# Fitting an antibody to a DUF493 domain-containing protein

A leucine ends the chain of our target, a DUF493 domain-containing protein, and forms part of a site built from helices, strands and loops. The binder is an antibody Fv, numbered sequentially along each chain. All structures and outcomes here are computed, and none has been confirmed by experiment.

Target: MSKEQNPEAFYTKLKSQLQDTTLWPAEYLYKFIIKSELNKIAEIEAIFNHLGAVIKTKESSNGKYTSVSINVRMKNPDQVIEKYKEVAKKIEGVISL

Starting binder: VH: QVQLVQSGAEVKKPGASVKVSCKASGYTFTRYPIHWVRQAPGQGLEWMGYILPLEDFISYHQNFKDRVTMTRDTSISTAYMELSRLRSDDTAVYYCARPRNPIGASESGYIWGQGTTVTVSS VL: DIVMSQSPSSLSASVGDRVTITCKSSQSSSSASILLQLIAWYQQKPGKSPKLLIYWAKRLQSGVPDRFSGSGSGTDFTLTISSLQPEDFATYYCQQSGDDVTFGQGTKLEIK

The two are predicted to dock like this:
Amino acid sequence: MSKEQNPEAFYTKLKSQLQDTTLWPAEYLYKFIIKSELNKIAEIEAIFNHLGAVIKTKESSNGKYTSVSINVRMKNPDQVIEKYKEVAKKIEGVISL
Amino acid sequence: QVQLVQSGAEVKKPGASVKVSCKASGYTFTRYPIHWVRQAPGQGLEWMGYILPLEDFISYHQNFKDRVTMTRDTSISTAYMELSRLRSDDTAVYYCARPRNPIGASESGYIWGQGTTVTVSS
Amino acid sequence: DIVMSQSPSSLSASVGDRVTITCKSSQSSSSASILLQLIAWYQQKPGKSPKLLIYWAKRLQSGVPDRFSGSGSGTDFTLTISSLQPEDFATYYCQQSGDDVTFGQGTKLEIK
Repeated sequence: MSKEQNPEAFYTKLKSQLQDTTLWPAEYLYKFIIKSELNKIAEIEAIFNHLGAVIKTKESSNGKYTSVSINVRMKNPDQVIEKYKEVAKKIEGVISL
Repeated sequence: QVQLVQSGAEVKKPGASVKVSCKASGYTFTRYPIHWVRQAPGQGLEWMGYILPLEDFISYHQNFKDRVTMTRDTSISTAYMELSRLRSDDTAVYYCARPRNPIGASESGYIWGQGTTVTVSS
Repeated sequence: DIVMSQSPSSLSASVGDRVTITCKSSQSSSSASILLQLIAWYQQKPGKSPKLLIYWAKRLQSGVPDRFSGSGSGTDFTLTISSLQPEDFATYYCQQSGDDVTFGQGTKLEIK
């Protein structure tokens, strides 16, 4: 049975998995999909640039969307979750992979 | 229970196209990516790309981007992969697959369809 | 592209043995550390689709016996079967799911 997606339930499960599998601080890879609009790309970059993140973007095959991959060193699982929440709050229509 | 049920085996000649379907059930189709992976006889697994069914976001592996088309019909929870200009080395089992979770954790694990055998011979 | 190199390519073992299969990552121009979140292991029996065993390098998928375990970090990852059973005869694949997805070439496990 697939779960209906409850963001807090997924974040709670993710935190447990991160604590159980990784010694922190550690590198973490975010993957976001957004519509290909310059303002949205800049907004995501602004959320992560102060952390020394390595950010790559790639347009989808039809050009409508951009994939944003962010490799960044995180202190702990709470910081990982905090950034997912910040992106979701600030950027309309973002898809987290 | 989550299932991905694929269309039946195909035999094609070089230069033709093949379209494989993947019908999803047991979960909300639009909340998960669908990946396509193939396996040539006696060979390993080769990733071809994925589609996000709700957004119609598509990312193809570079080796396939000029010959593959991934589509879906959300009204029947079905994804499609079409490979054109077939060559004999496209003979393989083609799988659709879905990650375990849709959000919040870069999922590396897949749940797989049963596979579709495509044979390309002259 | 990140290459995932499995070893051994094949092995034979007896029921009850401890079996270890390794998977190493590389890139053409630099060393490539792979995040645990991106690593999965699969079992595939002849004529069947792959079956997920391990995700996040170390997490056991539901319904998979606890004789299977995963470990590793950086560039080196390991699948272990603690006490081999007759039904474990299969080919095993590792997977990474970074920008592109790649699989190891497989390890064929034969049970004597």

At the start, the heavy CDR-H2 loop lies against target I33, Y65, I95 and the terminal L97. The light chain meets the helix around target L18 and the strand around target L29. Each design edits the parent sequence, meaning the best so far, and is compared with it.

## Design 1

Heavy T28→H and A105→P: keep or toss?

Prediction: Either. Binding looks about the same, so the parent sequence stays.

Neither residue at heavy 28 makes lasting contact. Heavy A105 grazes target L97, whereas proline rests on target Y28. Light S97 loses its backbone hydrogen bond to target K31, perhaps offsetting the new packing.

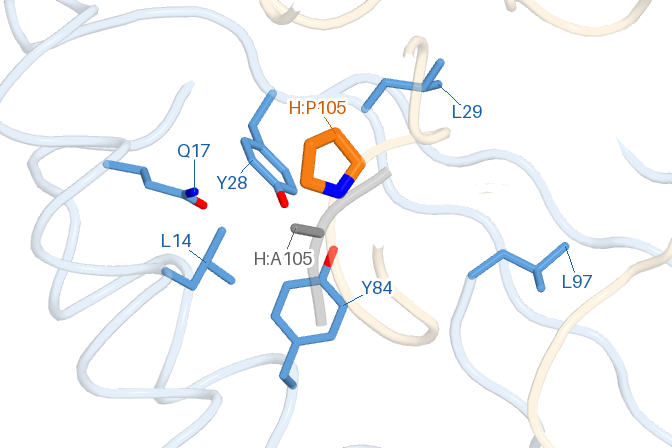
Heavy A105→P is shown near target Y28 and L97, with the old side chain gray, the new one orange and target residues blue. Here and below, any dashes link polar atoms that lie close in one sampled model; the discussion ignores those that don't recur across predictions.

## Design 2

Is a variant with heavy E55→Y and light R59→T expected to keep, gain or lose binding?

Prediction: Likely to gain. Both edits enter the parent sequence.

Tyrosine keeps glutamate's contacts with target Y65 and I95, and adds packing and a hydrogen bond to the backbone of target G93. A ring tipped with a hydroxyl plausibly suits this largely nonpolar patch better than a charge. Light T59 gives up the salt bridge to target D20 and only brushes T21. The contacts point to tyrosine, though neither edit is tested alone.

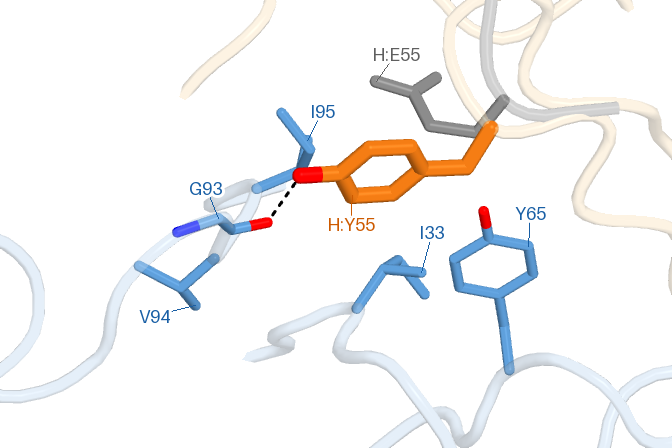
Heavy E55→Y is shown with target Y65, G93 and I95.

## Design 3

What would you expect heavy Y50→H, heavy D56→E and light G98→L to do to binding?

Prediction: Probably weaken it. The parent sequence stays.

Histidine loses heavy Y50's faint contacts with target K31, I33 and L97. Heavy 56 stays out of steady contact, and light 98 keeps its backbone bond to target K31. These small changes do not clearly explain the decline.

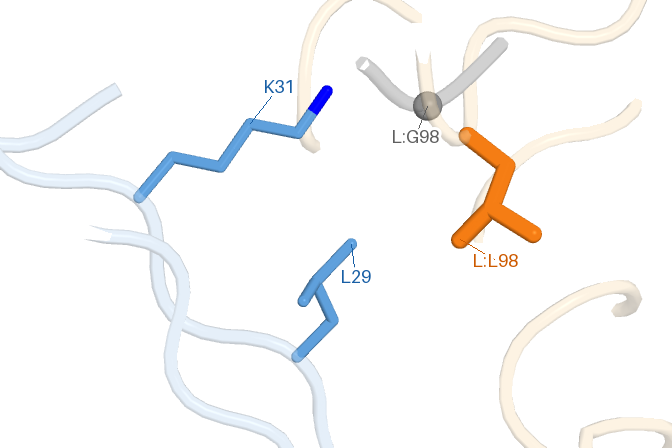
Light G98→L is shown beside target L29 and K31.

## Design 4

Are heavy P33→N and light S33→Y predicted to strengthen binding?

Prediction: No, they probably weaken it. Neither is kept.

Heavy 33 skims target L97 before and after, while the new tyrosine just reaches target E27. Elsewhere, CDR-H3 gains packing, but heavy L52 loses target I95 and L97, and heavy Y55 stops packing against target G93. The cost may therefore be indirect.

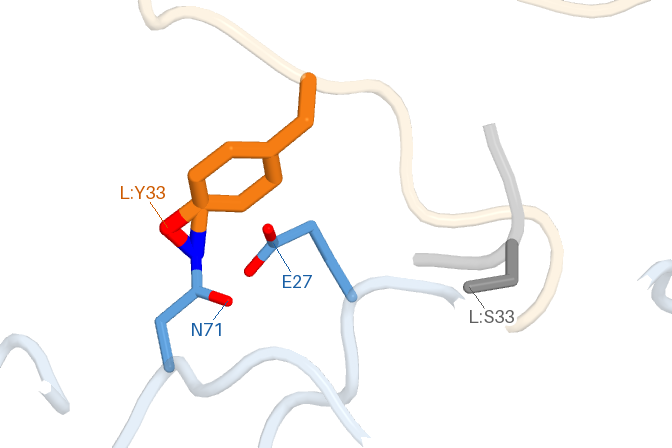
Light S33→Y is shown near target E27 and N71, with the old binder overlaid on the new pose.

## Design 5

How do heavy I103→Y, heavy G104→W and light I34→R affect modelled affinity?

Prediction: It falls sharply. All three are dropped.

Heavy I103 packs against target F10 and Y84, and G104 forms backbone hydrogen bonds to target Y84 and L97. Tyrosine makes only glancing contacts, and tryptophan trades those bonds for packing on target F10 and L14. Light R34 newly bonds to the strand at target E27–L29. However, the pose shifts and heavy L52 and L54 leave target I95, suggesting that the added bulk displaces the binder.

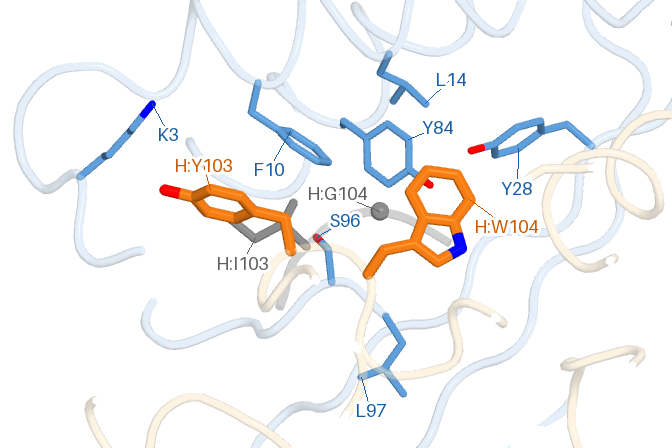
Heavy G104→W and I103→Y are shown among target F10, L14, Y84 and L97, with the old binder overlaid on the new pose.

## Design 6

Heavy D56→S and F57→D: keep or toss?

Prediction: Toss; binding is expected to be far worse.

Heavy 56 has no stable contact in either form. Heavy F57 spreads across target I33, S60, Y65 and S67, whereas aspartate retains only Y65. A short, charged side chain probably cannot cover this surface, and is costly to strip of water.

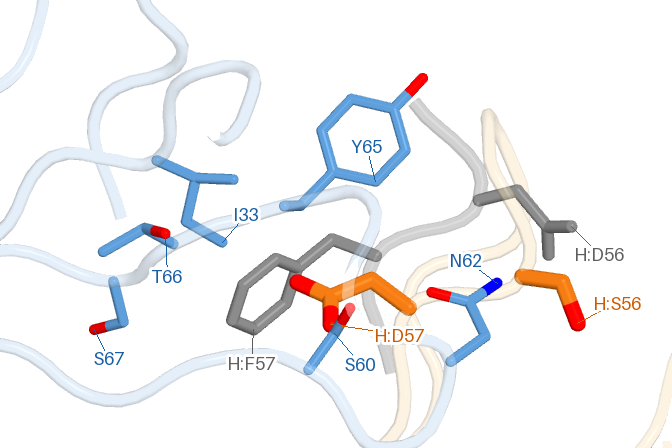
Heavy F57→D and D56→S are shown with target I33, S60, Y65 and S67.

## Design 7

Is a variant with heavy I58→Y, heavy P102→I and light I34→R expected to keep, gain or lose binding?

Prediction: Likely to lose. The parent sequence stays.

Heavy Y58 packs more fully on target S61, and light 34 finds no steady partner. Heavy P102 rests on target F10, but isoleucine only grazes target S96 and L97. Losing proline's packing and rigidity may outweigh the gain.

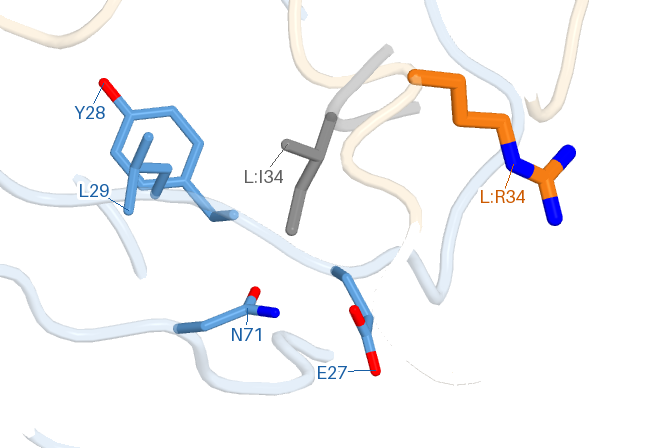
Light I34→R is shown near target E27, Y28 and L29.

## Design 8

What would you expect heavy P33→L, D56→Y and F57→R to do to binding?

Prediction: Probably weaken it greatly. None is kept.

The complex cannot be modelled reliably, so the new contacts are unknown. Removing the heavy F57 ring from target I33 and Y65 is a plausible cause, as in design 6, but the other edits may contribute.

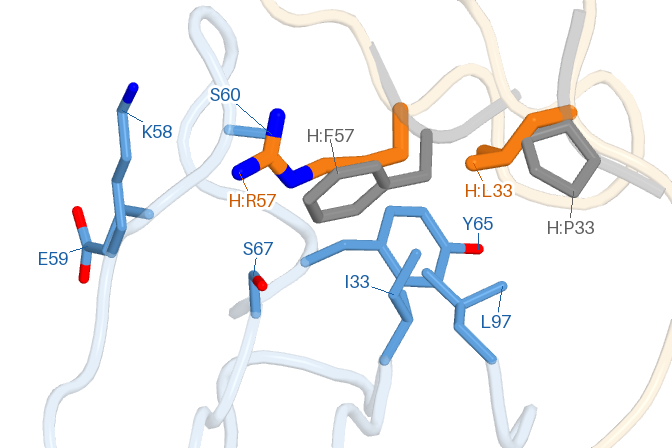
Heavy F57→R and P33→L are shown with target I33, Y65 and L97.

## Design 9

Are heavy S59→Y and I103→S predicted to strengthen binding?

Prediction: No, they are probably neutral. The parent sequence stays.

Tyrosine preserves the hydrogen bond to target K58 and adds packing there. Serine gives up isoleucine's packing on target F10 and Y84. Gain and loss may cancel.

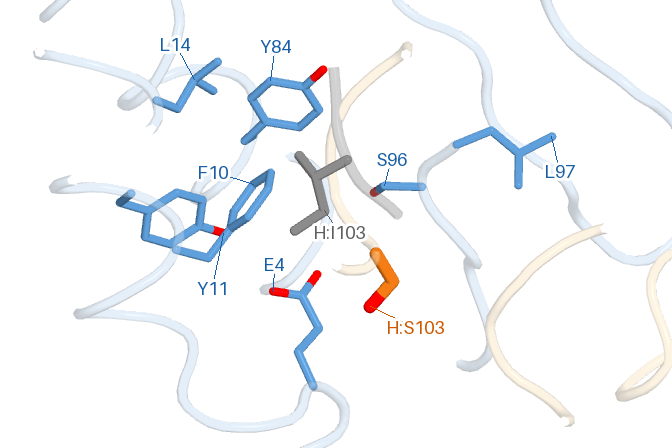
Heavy I103→S is shown near target F10, Y84 and S96.

## Design 10

How do heavy G104→E and light T59→R affect modelled affinity?

Prediction: It increases. Both edits enter the parent sequence.

Glutamate exchanges glycine's backbone bonds to target Y84 and L97 for packing on target Q17. Where threonine brushes target T21, the longer arginine hydrogen-bonds to it and also reaches Q17. Heavy R100 no longer sits near the like-charged target K13, and the CDR-H2 backbone gains bonds to target S61 and N62. Any of these could help.

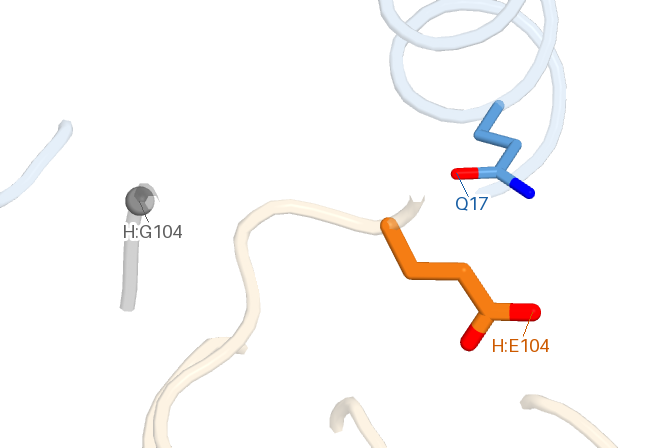
Heavy G104→E is shown beside target Q17, with the old binder overlaid on the new pose.

## Design 11

Heavy Y55→W, heavy S59→N and light L35→Q: keep or toss?

Prediction: Toss; binding is expected to worsen.

Tryptophan extends to target I33 and I34 but loses tyrosine's hydrogen bond to target G93. Heavy N59 still bonds to target K58. Light Q35 trades packing on target Y28 and L29 for a bond to N71. The CDR-H2 backbone bonds to target S61 and N62 also vanish, so the broader packing may not repay the losses.

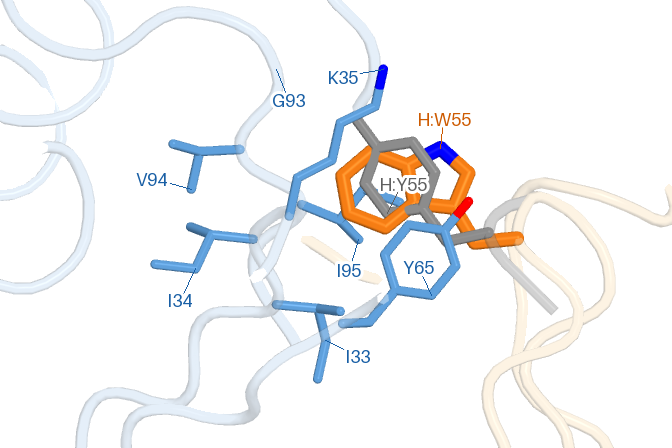
Heavy Y55→W is shown among target I33, Y65, G93 and I95.

## Design 12

Is a variant with heavy R31→K and I58→E expected to keep, gain or lose binding?

Prediction: Likely to lose. Neither edit is kept.

Although still positive, lysine loses arginine's salt bridge to target E4 and its packing on I95. Glutamate hydrogen-bonds to target S61, but without isoleucine's backbone pairing and packing. Either loss could matter.

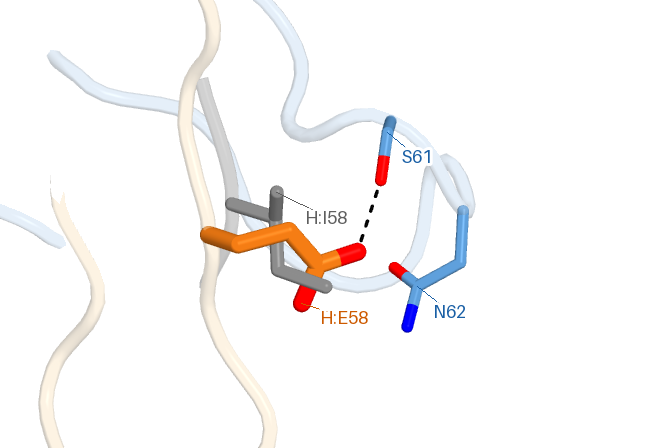
Heavy I58→E is shown beside target S61 and N62.

## Design 13

What would you expect heavy Y32→F and light R59→L to do to binding?

Prediction: Probably nothing. The parent sequence stays.

Heavy 32 loses only a faint touch on target M1. Leucine packs against target Q17 and T21 without arginine's hydrogen bond, suggesting that light 59 does not need a charge.

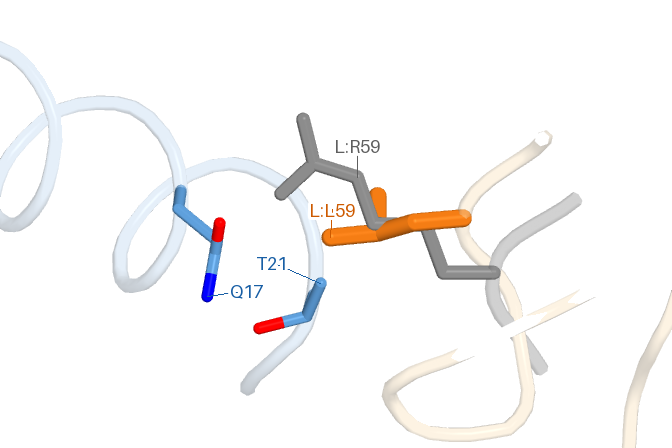
Light R59→L is shown with target Q17 and T21.

## Design 14

Are heavy E104→G, heavy E107→L and light L38→T predicted to strengthen binding?

Prediction: Yes, likely. All three enter the parent sequence.

Glycine leaves target Q17 and restores the backbone pairing with target L97. Heavy E107 only skims target L29, K31 and L97, whereas leucine settles on target L14, a natural nonpolar match. Light T38 loosens the contact with target L29. Since design 10 improves while removing this glycine, the leucine is an attractive explanation, though it is not isolated.

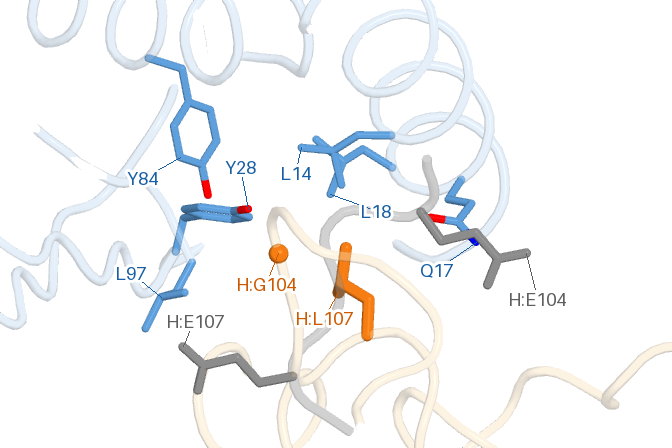
Heavy E104→G and E107→L are shown near target L14, Q17 and L97, with the old binder overlaid on the new pose.

## Design 15

How do light G98→F and D99→E affect modelled affinity?

Prediction: There is no discernible effect. The parent sequence stays.

Phenylalanine keeps the backbone bond to target K31 and adds packing on L29. Glutamate loses aspartate's salt bridge to target K56 and its backbone bond to K31, possibly cancelling that gain.

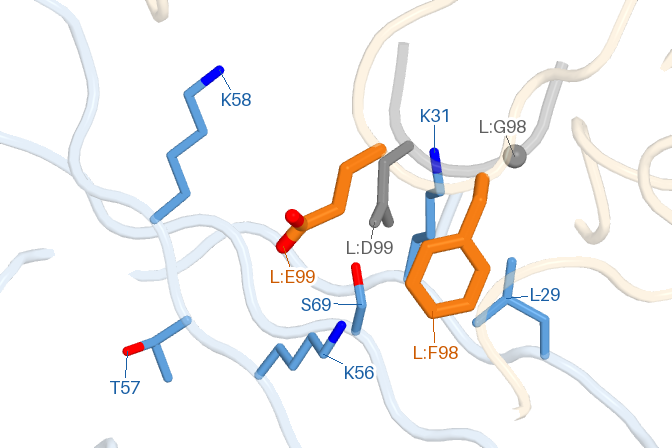
Light D99→E and G98→F are shown with target L29, K31 and K56.

## What the predictions favor

Design 14 is the best overall, with a confidently modelled interface and predicted binding far better than at the start. Its net edits are heavy E55→Y, heavy E107→L and light L38→T.

Final binder: VH: QVQLVQSGAEVKKPGASVKVSCKASGYTFTRYPIHWVRQAPGQGLEWMGYILPLYDFISYHQNFKDRVTMTRDTSISTAYMELSRLRSDDTAVYYCARPRNPIGASLSGYIWGQGTTVTVSS VL: DIVMSQSPSSLSASVGDRVTITCKSSQSSSSASILLQTIAWYQQKPGKSPKLLIYWAKRLQSGVPDRFSGSGSGTDFTLTISSLQPEDFATYYCQQSGDDVTFGQGTKLEIK

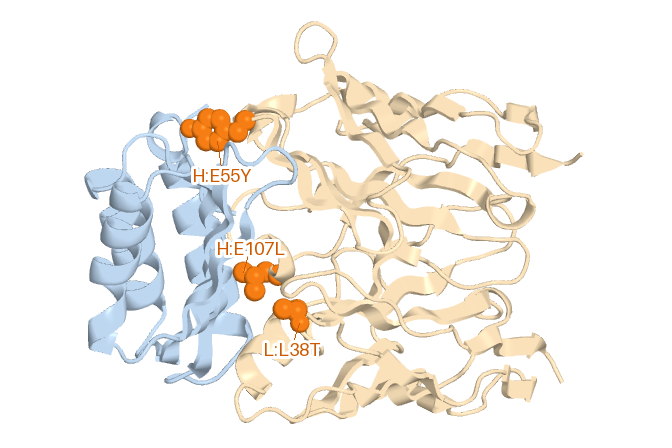
The final complex shows the target in pale blue, the binder in pale orange and side chains that differ from the start as orange spheres.

In CDR-H2, the predictions favor nonpolar cover for target I33, Y65 and I95: leucines at heavy 52 and 54, phenylalanine at 57, and a tyrosine at 55 that also bonds to target G93. Heavy I58 adds backbone pairing with target S61. In CDR-H3, they favor heavy P102 on target F10 and a nonpolar heavy 107 on target L14, while heavy 104 accommodates glycine or glutamate.

Light Q37 and G98 hydrogen-bond to target L29 and K31, light W56 covers target L18, and the acidic light D99 and D100 pair with target K56 and K58. Light 59 appears tolerant.

Because the edits come in groups, the cautions are inferences: avoid a charge at heavy 57, paired bulky rings at heavy 103 and 104, and extra packing bought at the expense of the CDR-H2 backbone bonds.